An antibody Fv against an actinomycete carrier domain

The starting design was an antibody Fv set against the helices and adjoining loop of a carrier domain-containing protein from Actinomycetes. All structures and binding outcomes here were predictions, with no laboratory measurement behind them.

Target: MTAESTAPAITAESVRNELLGFLTERIKTTVAPDQDLFSSGLVSSMFAMQLVVHLEEAYDIAIVGSDLKLDSFRTVETMTSLVLRLKDDGGDA

Starting design: VH: QLQLQESGPGLVKPSETLTLTCTVSGGSISSGLYIWVWIRQPPGKGLEWIGHILPNGITYYNPSLKSRVTVSVDTSKNQFSLKLNSVAATDTALYYCARIVYGFESRSIDIWGQGTLVTVSS VL: QSALTQPASVSGSPGQSITISCTGTSSDSRYLDFLSWYQQHPGKAPELMIYKVSNRPSGVSDRFSGSKSGNTASLTISGLQAEDEADYYCSSLWSSKALVFGGGTKLTVL

Numbering ran sequentially along each chain, not by an antibody scheme, and residues without a chain label belong to the target. Heavy-chain F104, in CDR-H3, sat among A48, M49, L68, K69, L70 and F73. CDR-H2 met V53 and E57, while the light chain reached E56 and followed the target loop from D60 to L68.

Round 1. Heavy-chain Y102->V shortened a residue lying against M49 and V53, and light-chain Y31->W changed one without steady target contact. Basically, the pair pushed predicted binding downward. The complex could not be placed reliably; losing the tyrosine's cover of the helix was one possible cause.

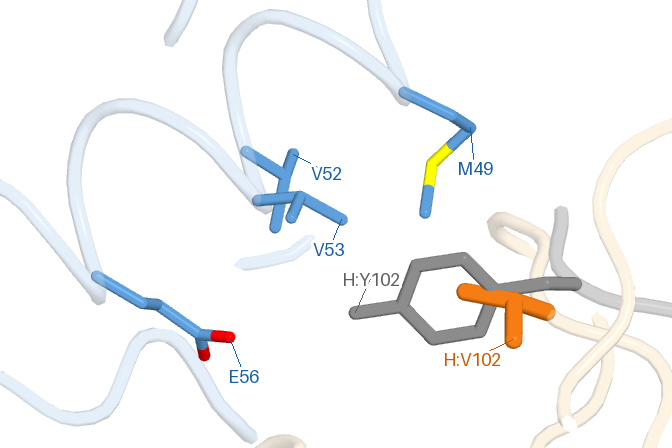
Heavy-chain Y102->V near M49, V52, V53 and E56, with the old side chain gray, the new one orange and target residues blue. Dashes in these pictures mark polar contacts in a single prediction; a bond that most other predictions lack is treated as absent in the text.

Round 2. Heavy-chain G103->T replaced a glycine grazing M49, and light-chain D33->E lengthened an acid that touched G65 and hydrogen-bonded to the S66 backbone. In this variant, the binder's modelled hold was about unchanged. Threonine still grazed M49, and glutamate kept only G65, suggesting that the hydrogen bond was dispensable.

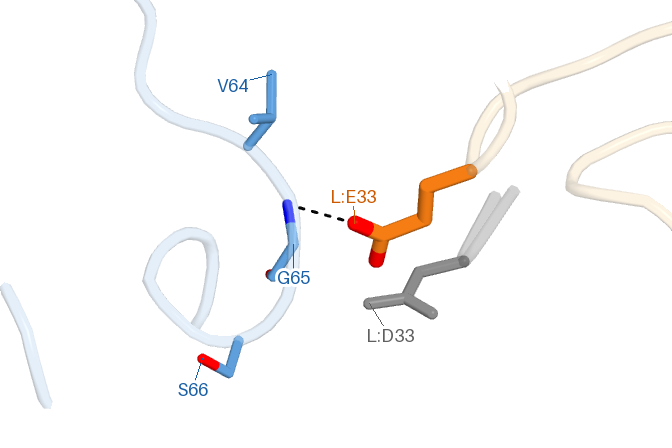
Light-chain D33->E beside V64, G65 and S66.

Round 3. Heavy-chain R107->P and light-chain S95->I replaced residues resting on L68 and A62, respectively. With these tried, binding dropped, per model. No dependable arrangement emerged, though proline's restricted backbone may have distorted CDR-H3.

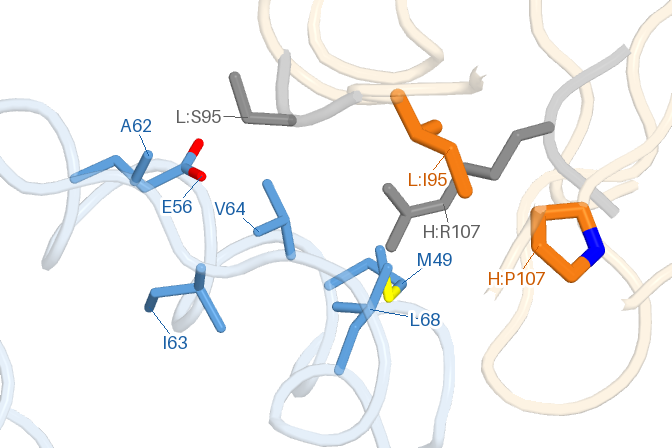
Light-chain S95->I and heavy-chain R107->P near E56, A62, V64 and L68.

Round 4. Heavy-chain L33->N changed a leucine against M46, M49 and Q50, and light-chain W94->Y changed the ring on V64. What the pair did to predicted binding was strengthen it, making this variant the current lead. Asparagine kept M49 and hydrogen-bonded to the M46 backbone, while tyrosine reached both A62 and V64. Either the added polar bond or a better-fitting ring could have helped.

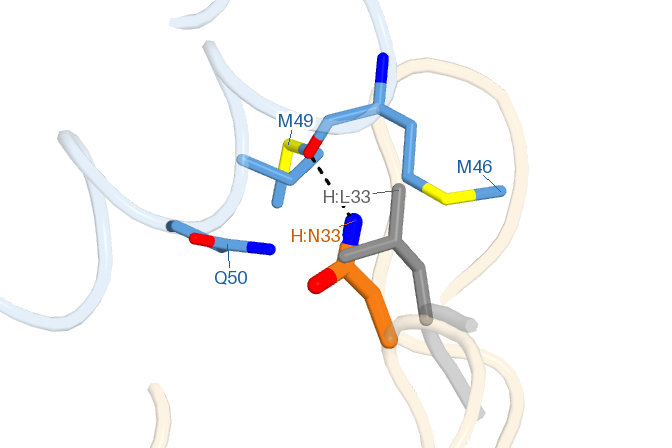
Heavy-chain L33->N beside M46, M49 and Q50.

Round 5. Heavy-chain Y102->I replaced the ring over M49 and V53, and light-chain S96->Y replaced a hydrogen-bond partner of E56. Once these were made, the binder was expected to grip more loosely than the current lead. The new tyrosine met V52, V53 and E56, but isoleucine lost M49 and light-chain S95 lost A62. Those losses perhaps outweighed the gains, including a salt bridge from heavy-chain R107 to E56.

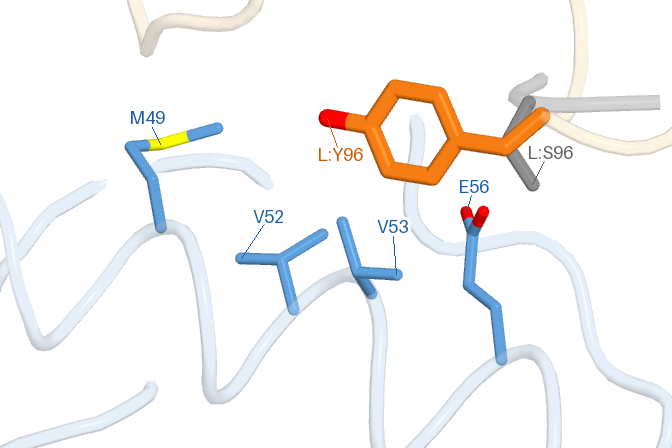
Light-chain S96->Y near M49, V52, V53 and E56.

Round 6. Heavy-chain N33->H replaced the amide bonded to the M46 backbone, and heavy-chain F104->I replaced the ring nestled between M49 and L70. According to the prediction, this variant bound far worse than the current lead. Its placement was uncertain; branched isoleucine probably filled the hydrophobic pocket less well than a flat ring.

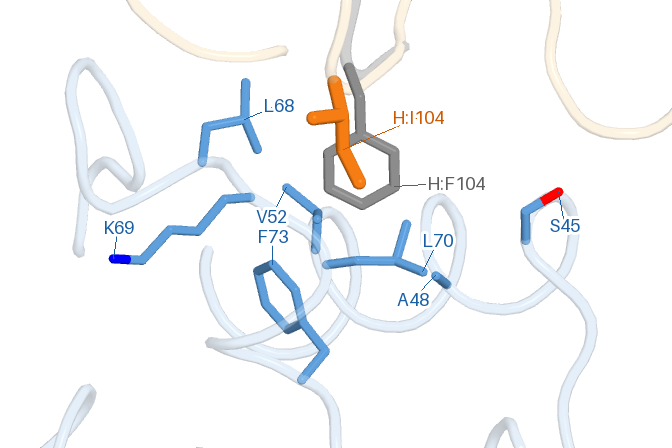
Heavy-chain F104->I among A48, V52, L68, L70 and F73.

Round 7. Heavy-chain G32->L enlarged a residue skimming M46, and light-chain R30->M replaced an arginine that touched V64 and G65 and paired with D67. Basically, the substitutions pushed computed binding downward. Leucine reached Q50, but methionine kept only V64, and light-chain Y94 lost A62 and V64. A looser fit along the target loop seemed the likely cost.

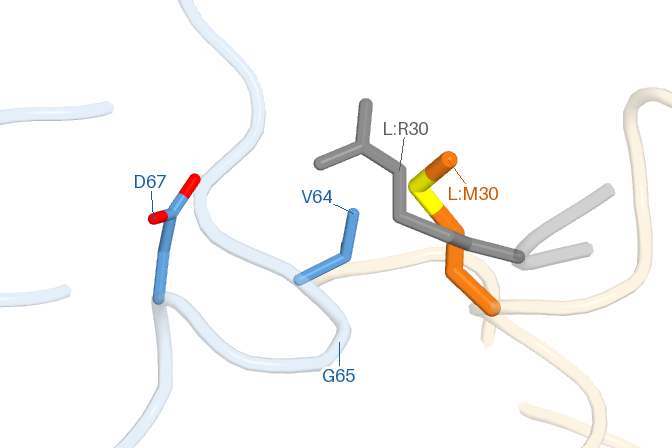
Light-chain R30->M beside V64, G65 and D67.

Round 8. Heavy-chain N56->F changed a residue brushing V53, and heavy-chain Y60->R changed one hydrogen-bonded to E57. In this variant, the predicted hold was much the same. Phenylalanine reached F22, R26 and Q50, and arginine formed a salt bridge with E57, while light-chain R30 lost its bridge to D67. Gains and losses may have cancelled.

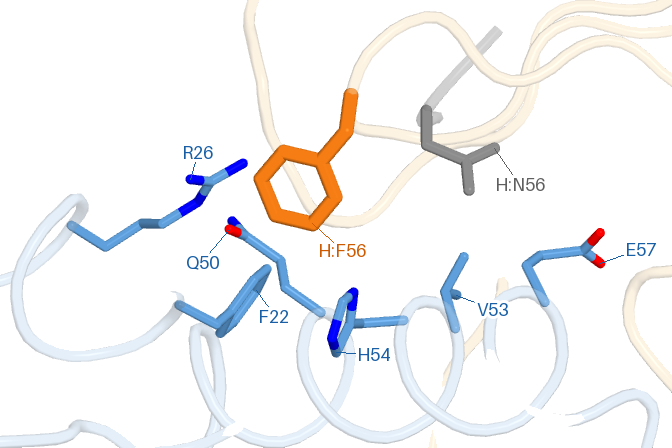
Heavy-chain N56->F near F22, R26, Q50 and V53.

Round 9. Heavy-chain I58->L altered a contact with E57, and heavy-chain F104->H altered the ring in the pocket. With this pair tried, binding dropped sharply, per model. The contacts could not be read with confidence, but a smaller, polar ring presumably suited the greasy pocket poorly.

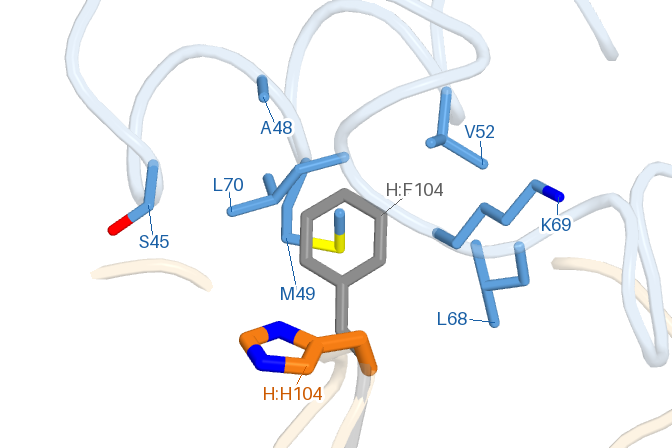
Heavy-chain F104->H among A48, M49, L68 and L70.

Round 10. Heavy-chain G103->I enlarged the glycine grazing M49 and L68, and light-chain S95->Y enlarged the serine on A62. What this did to modelled binding was weaken it. Isoleucine reached M46, and tyrosine spread over E56, A62 and V64, so the contacts did not explain the decline.

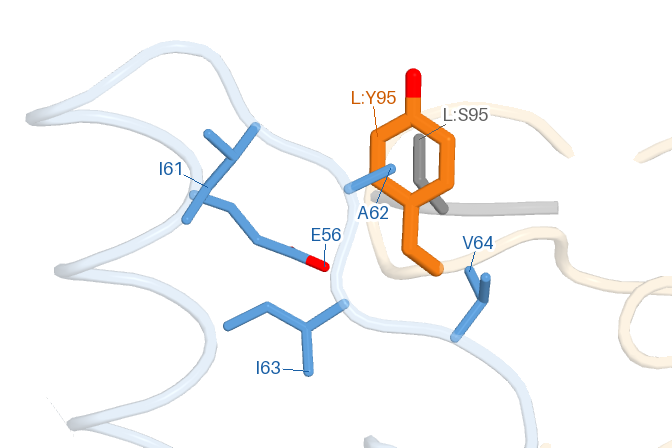
Light-chain S95->Y beside E56, A62 and V64.

Round 11. Heavy-chain F104->Y added a hydroxyl to the pocket ring, and light-chain K97->H replaced the salt-bridge partner of D60. Once both were made, the predicted grip was looser than the current lead's. Histidine hydrogen-bonded to D60 and the E56 backbone. Tyrosine bonded to the S45 backbone but lost A48, V52, K69 and F73, as though satisfying its hydroxyl had shifted the ring.

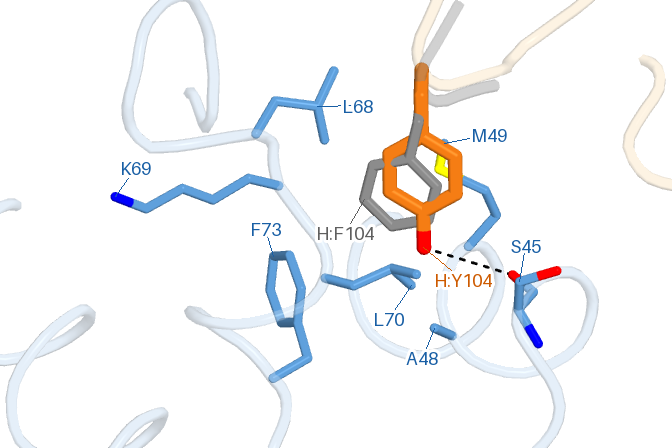
Heavy-chain F104->Y near S45, M49, L68 and L70.

Round 12. Heavy-chain G103->F and heavy-chain F104->L changed the glycine beside M49 and L68 and its pocket-filling neighbour. According to the prediction, the variant bound much worse than the current lead. No trustworthy structure resulted; apparently a ring one position earlier could not stand in for the original.

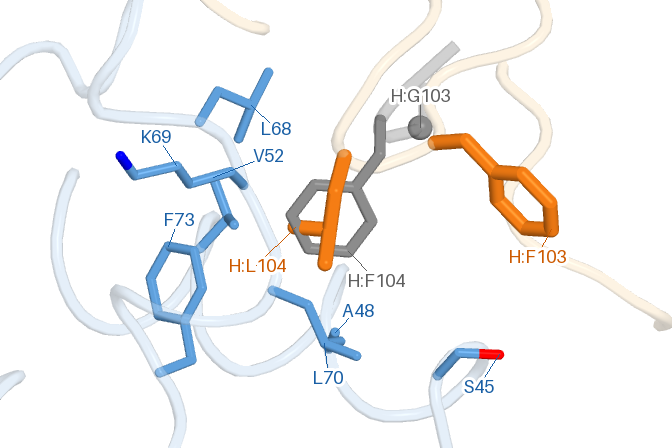
Heavy-chain F104->L and heavy-chain G103->F near A48, V52, L68 and F73.

Round 13. Heavy-chain G103->I and heavy-chain F104->R changed the same two positions, beside and inside the pocket. Basically, they pushed predicted binding steeply downward. The binder's position was unresolved, but burying a charge among hydrophobic side chains was a plausible penalty.

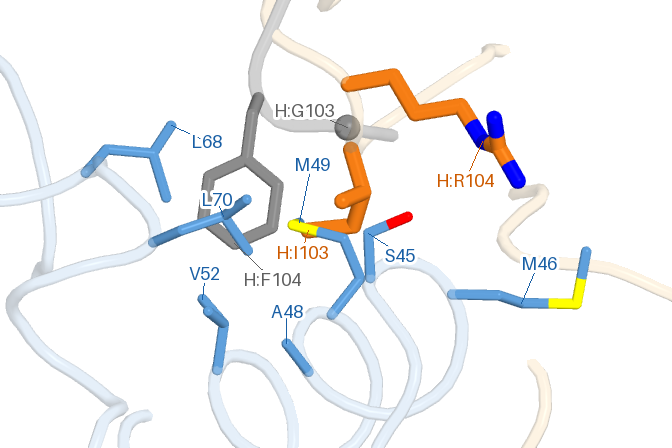
Heavy-chain F104->R and heavy-chain G103->I, laid onto the earlier design's pose, near M46, M49, L68 and L70.

Round 14. Heavy-chain G103->T replaced the glycine skirting M49 and L68, and light-chain Y94->L replaced the ring on A62 and V64. In this variant, the computed hold was essentially unchanged. Threonine only brushed M49 and leucine made no lasting contact, which suggested that this ring was not essential.

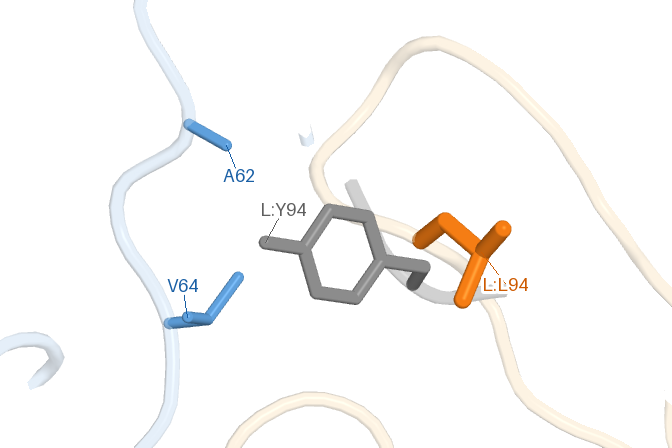
Light-chain Y94->L beside A62 and V64.

Round 15. Heavy-chain I58->N and light-chain S95->N put amides at positions touching E57 and A62, respectively. With these tried, binding rose, per model, and both entered the current lead. Heavy-chain N58 and heavy-chain N56 now hydrogen-bonded to E57, light-chain N95 added contact with E56, and heavy-chain R107 formed a salt bridge to E56. Although light-chain S96 lost its bond there, the two glutamates seemed better supplied with polar partners overall.

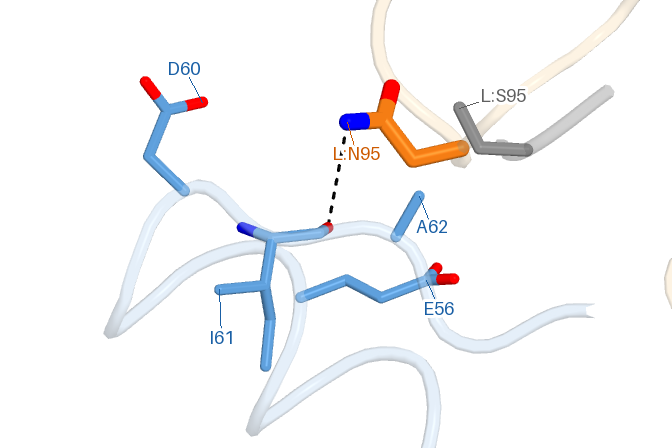
Light-chain S95->N near E56, D60, I61 and A62.

Round 16. Heavy-chain G103->T, at the edge of M49 and L68, came with light-chain K97->L, replacing the lysine paired with D60. What the two did to predicted binding was weaken it. Threonine just grazed M49, and leucine scarcely reached E57 and D60. The lost salt bridge may have gone uncompensated, even though light-chain S96 bonded to E56 again.

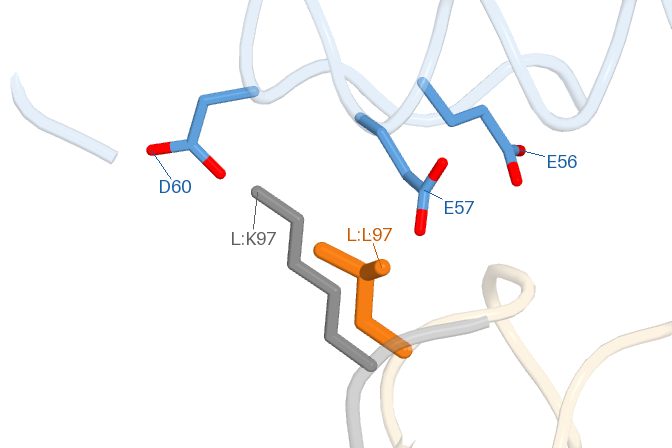
Light-chain K97->L beside E56, E57 and D60.

Round 17. Light-chain L93->I changed a residue without steady target contact, and light-chain K97->L again replaced the partner of D60. Once these were made, the binder was predicted to grip more tightly than the current lead, and both were carried forward. Isoleucine still made no steady contact, but leucine now settled against E56 and E57, and light-chain S96 gained V53 and a backbone hydrogen bond to E56. The isoleucine perhaps reshaped CDR-L3 so that leucine could pack.

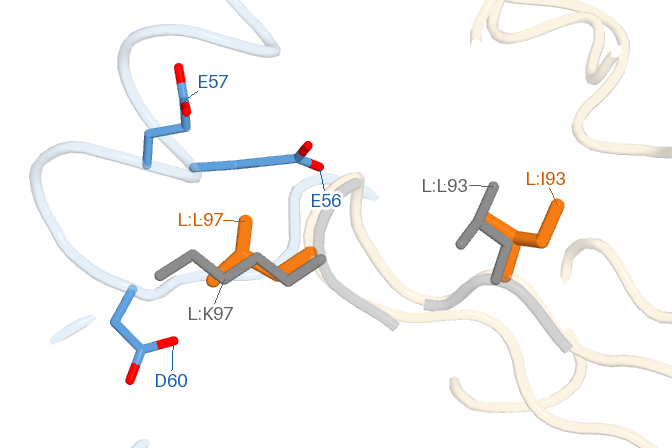
Light-chain K97->L and light-chain L93->I with E56, E57 and D60.

Round 18. Heavy-chain F104->L replaced the pocket ring, and light-chain Y94->A removed the ring over A62 and V64. According to the prediction, this variant bound far worse than the current lead. Leucine retained only M49 and L68, and alanine made only glancing contacts. Since round 14 had tolerated losing the light-chain ring, an underfilled pocket was the likelier cause.

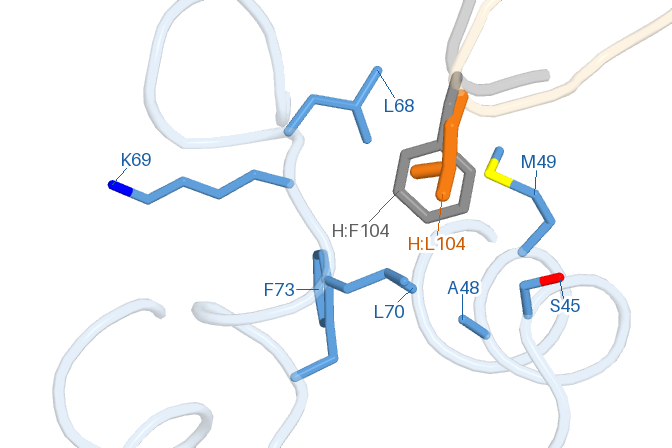
Heavy-chain F104->L among A48, M49, L68, K69 and L70.

The best design came from round 17 and was predicted to bind far better than the start. It carried heavy-chain L33->N and I58->N, plus light-chain L93->I, W94->Y, S95->N and K97->L.

Final design: VH: QLQLQESGPGLVKPSETLTLTCTVSGGSISSGNYIWVWIRQPPGKGLEWIGHILPNGNTYYNPSLKSRVTVSVDTSKNQFSLKLNSVAATDTALYYCARIVYGFESRSIDIWGQGTLVTVSS VL: QSALTQPASVSGSPGQSITISCTGTSSDSRYLDFLSWYQQHPGKAPELMIYKVSNRPSGVSDRFSGSKSGNTASLTISGLQAEDEADYYCSSIYNSLALVFGGGTKLTVL

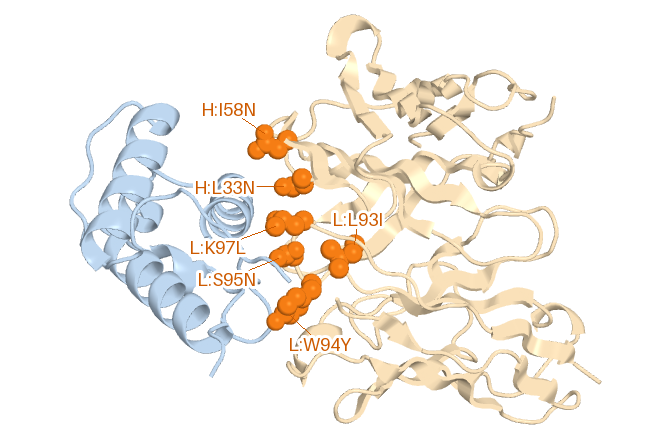
The whole final complex, with the target pale blue, the binder pale orange and side chains differing from the start as orange spheres.

Above all, the predictions favored phenylalanine at heavy-chain 104, in the pocket lined by A48, M49, L68 and L70, with heavy-chain Y102 covering M49 and V53. Every variant replacing either fared worse, though each also carried a second substitution. At the target's acidic patch they favored polar partners: heavy-chain N56, N58 and Y60 around E57, and heavy-chain R107 and light-chain S96 at E56. Along the target loop, light-chain N95 bonded to the I61 backbone and light-chain R30 paired with D67. Leucine at light-chain 97 was favored only alongside isoleucine at light-chain 93.

The predictions argued against aliphatic, polar or charged replacements in the pocket and, less firmly, against proline at heavy-chain 107 or bulky side chains at light-chain 95 and 96. Extra contacts alone did not reliably improve predicted binding.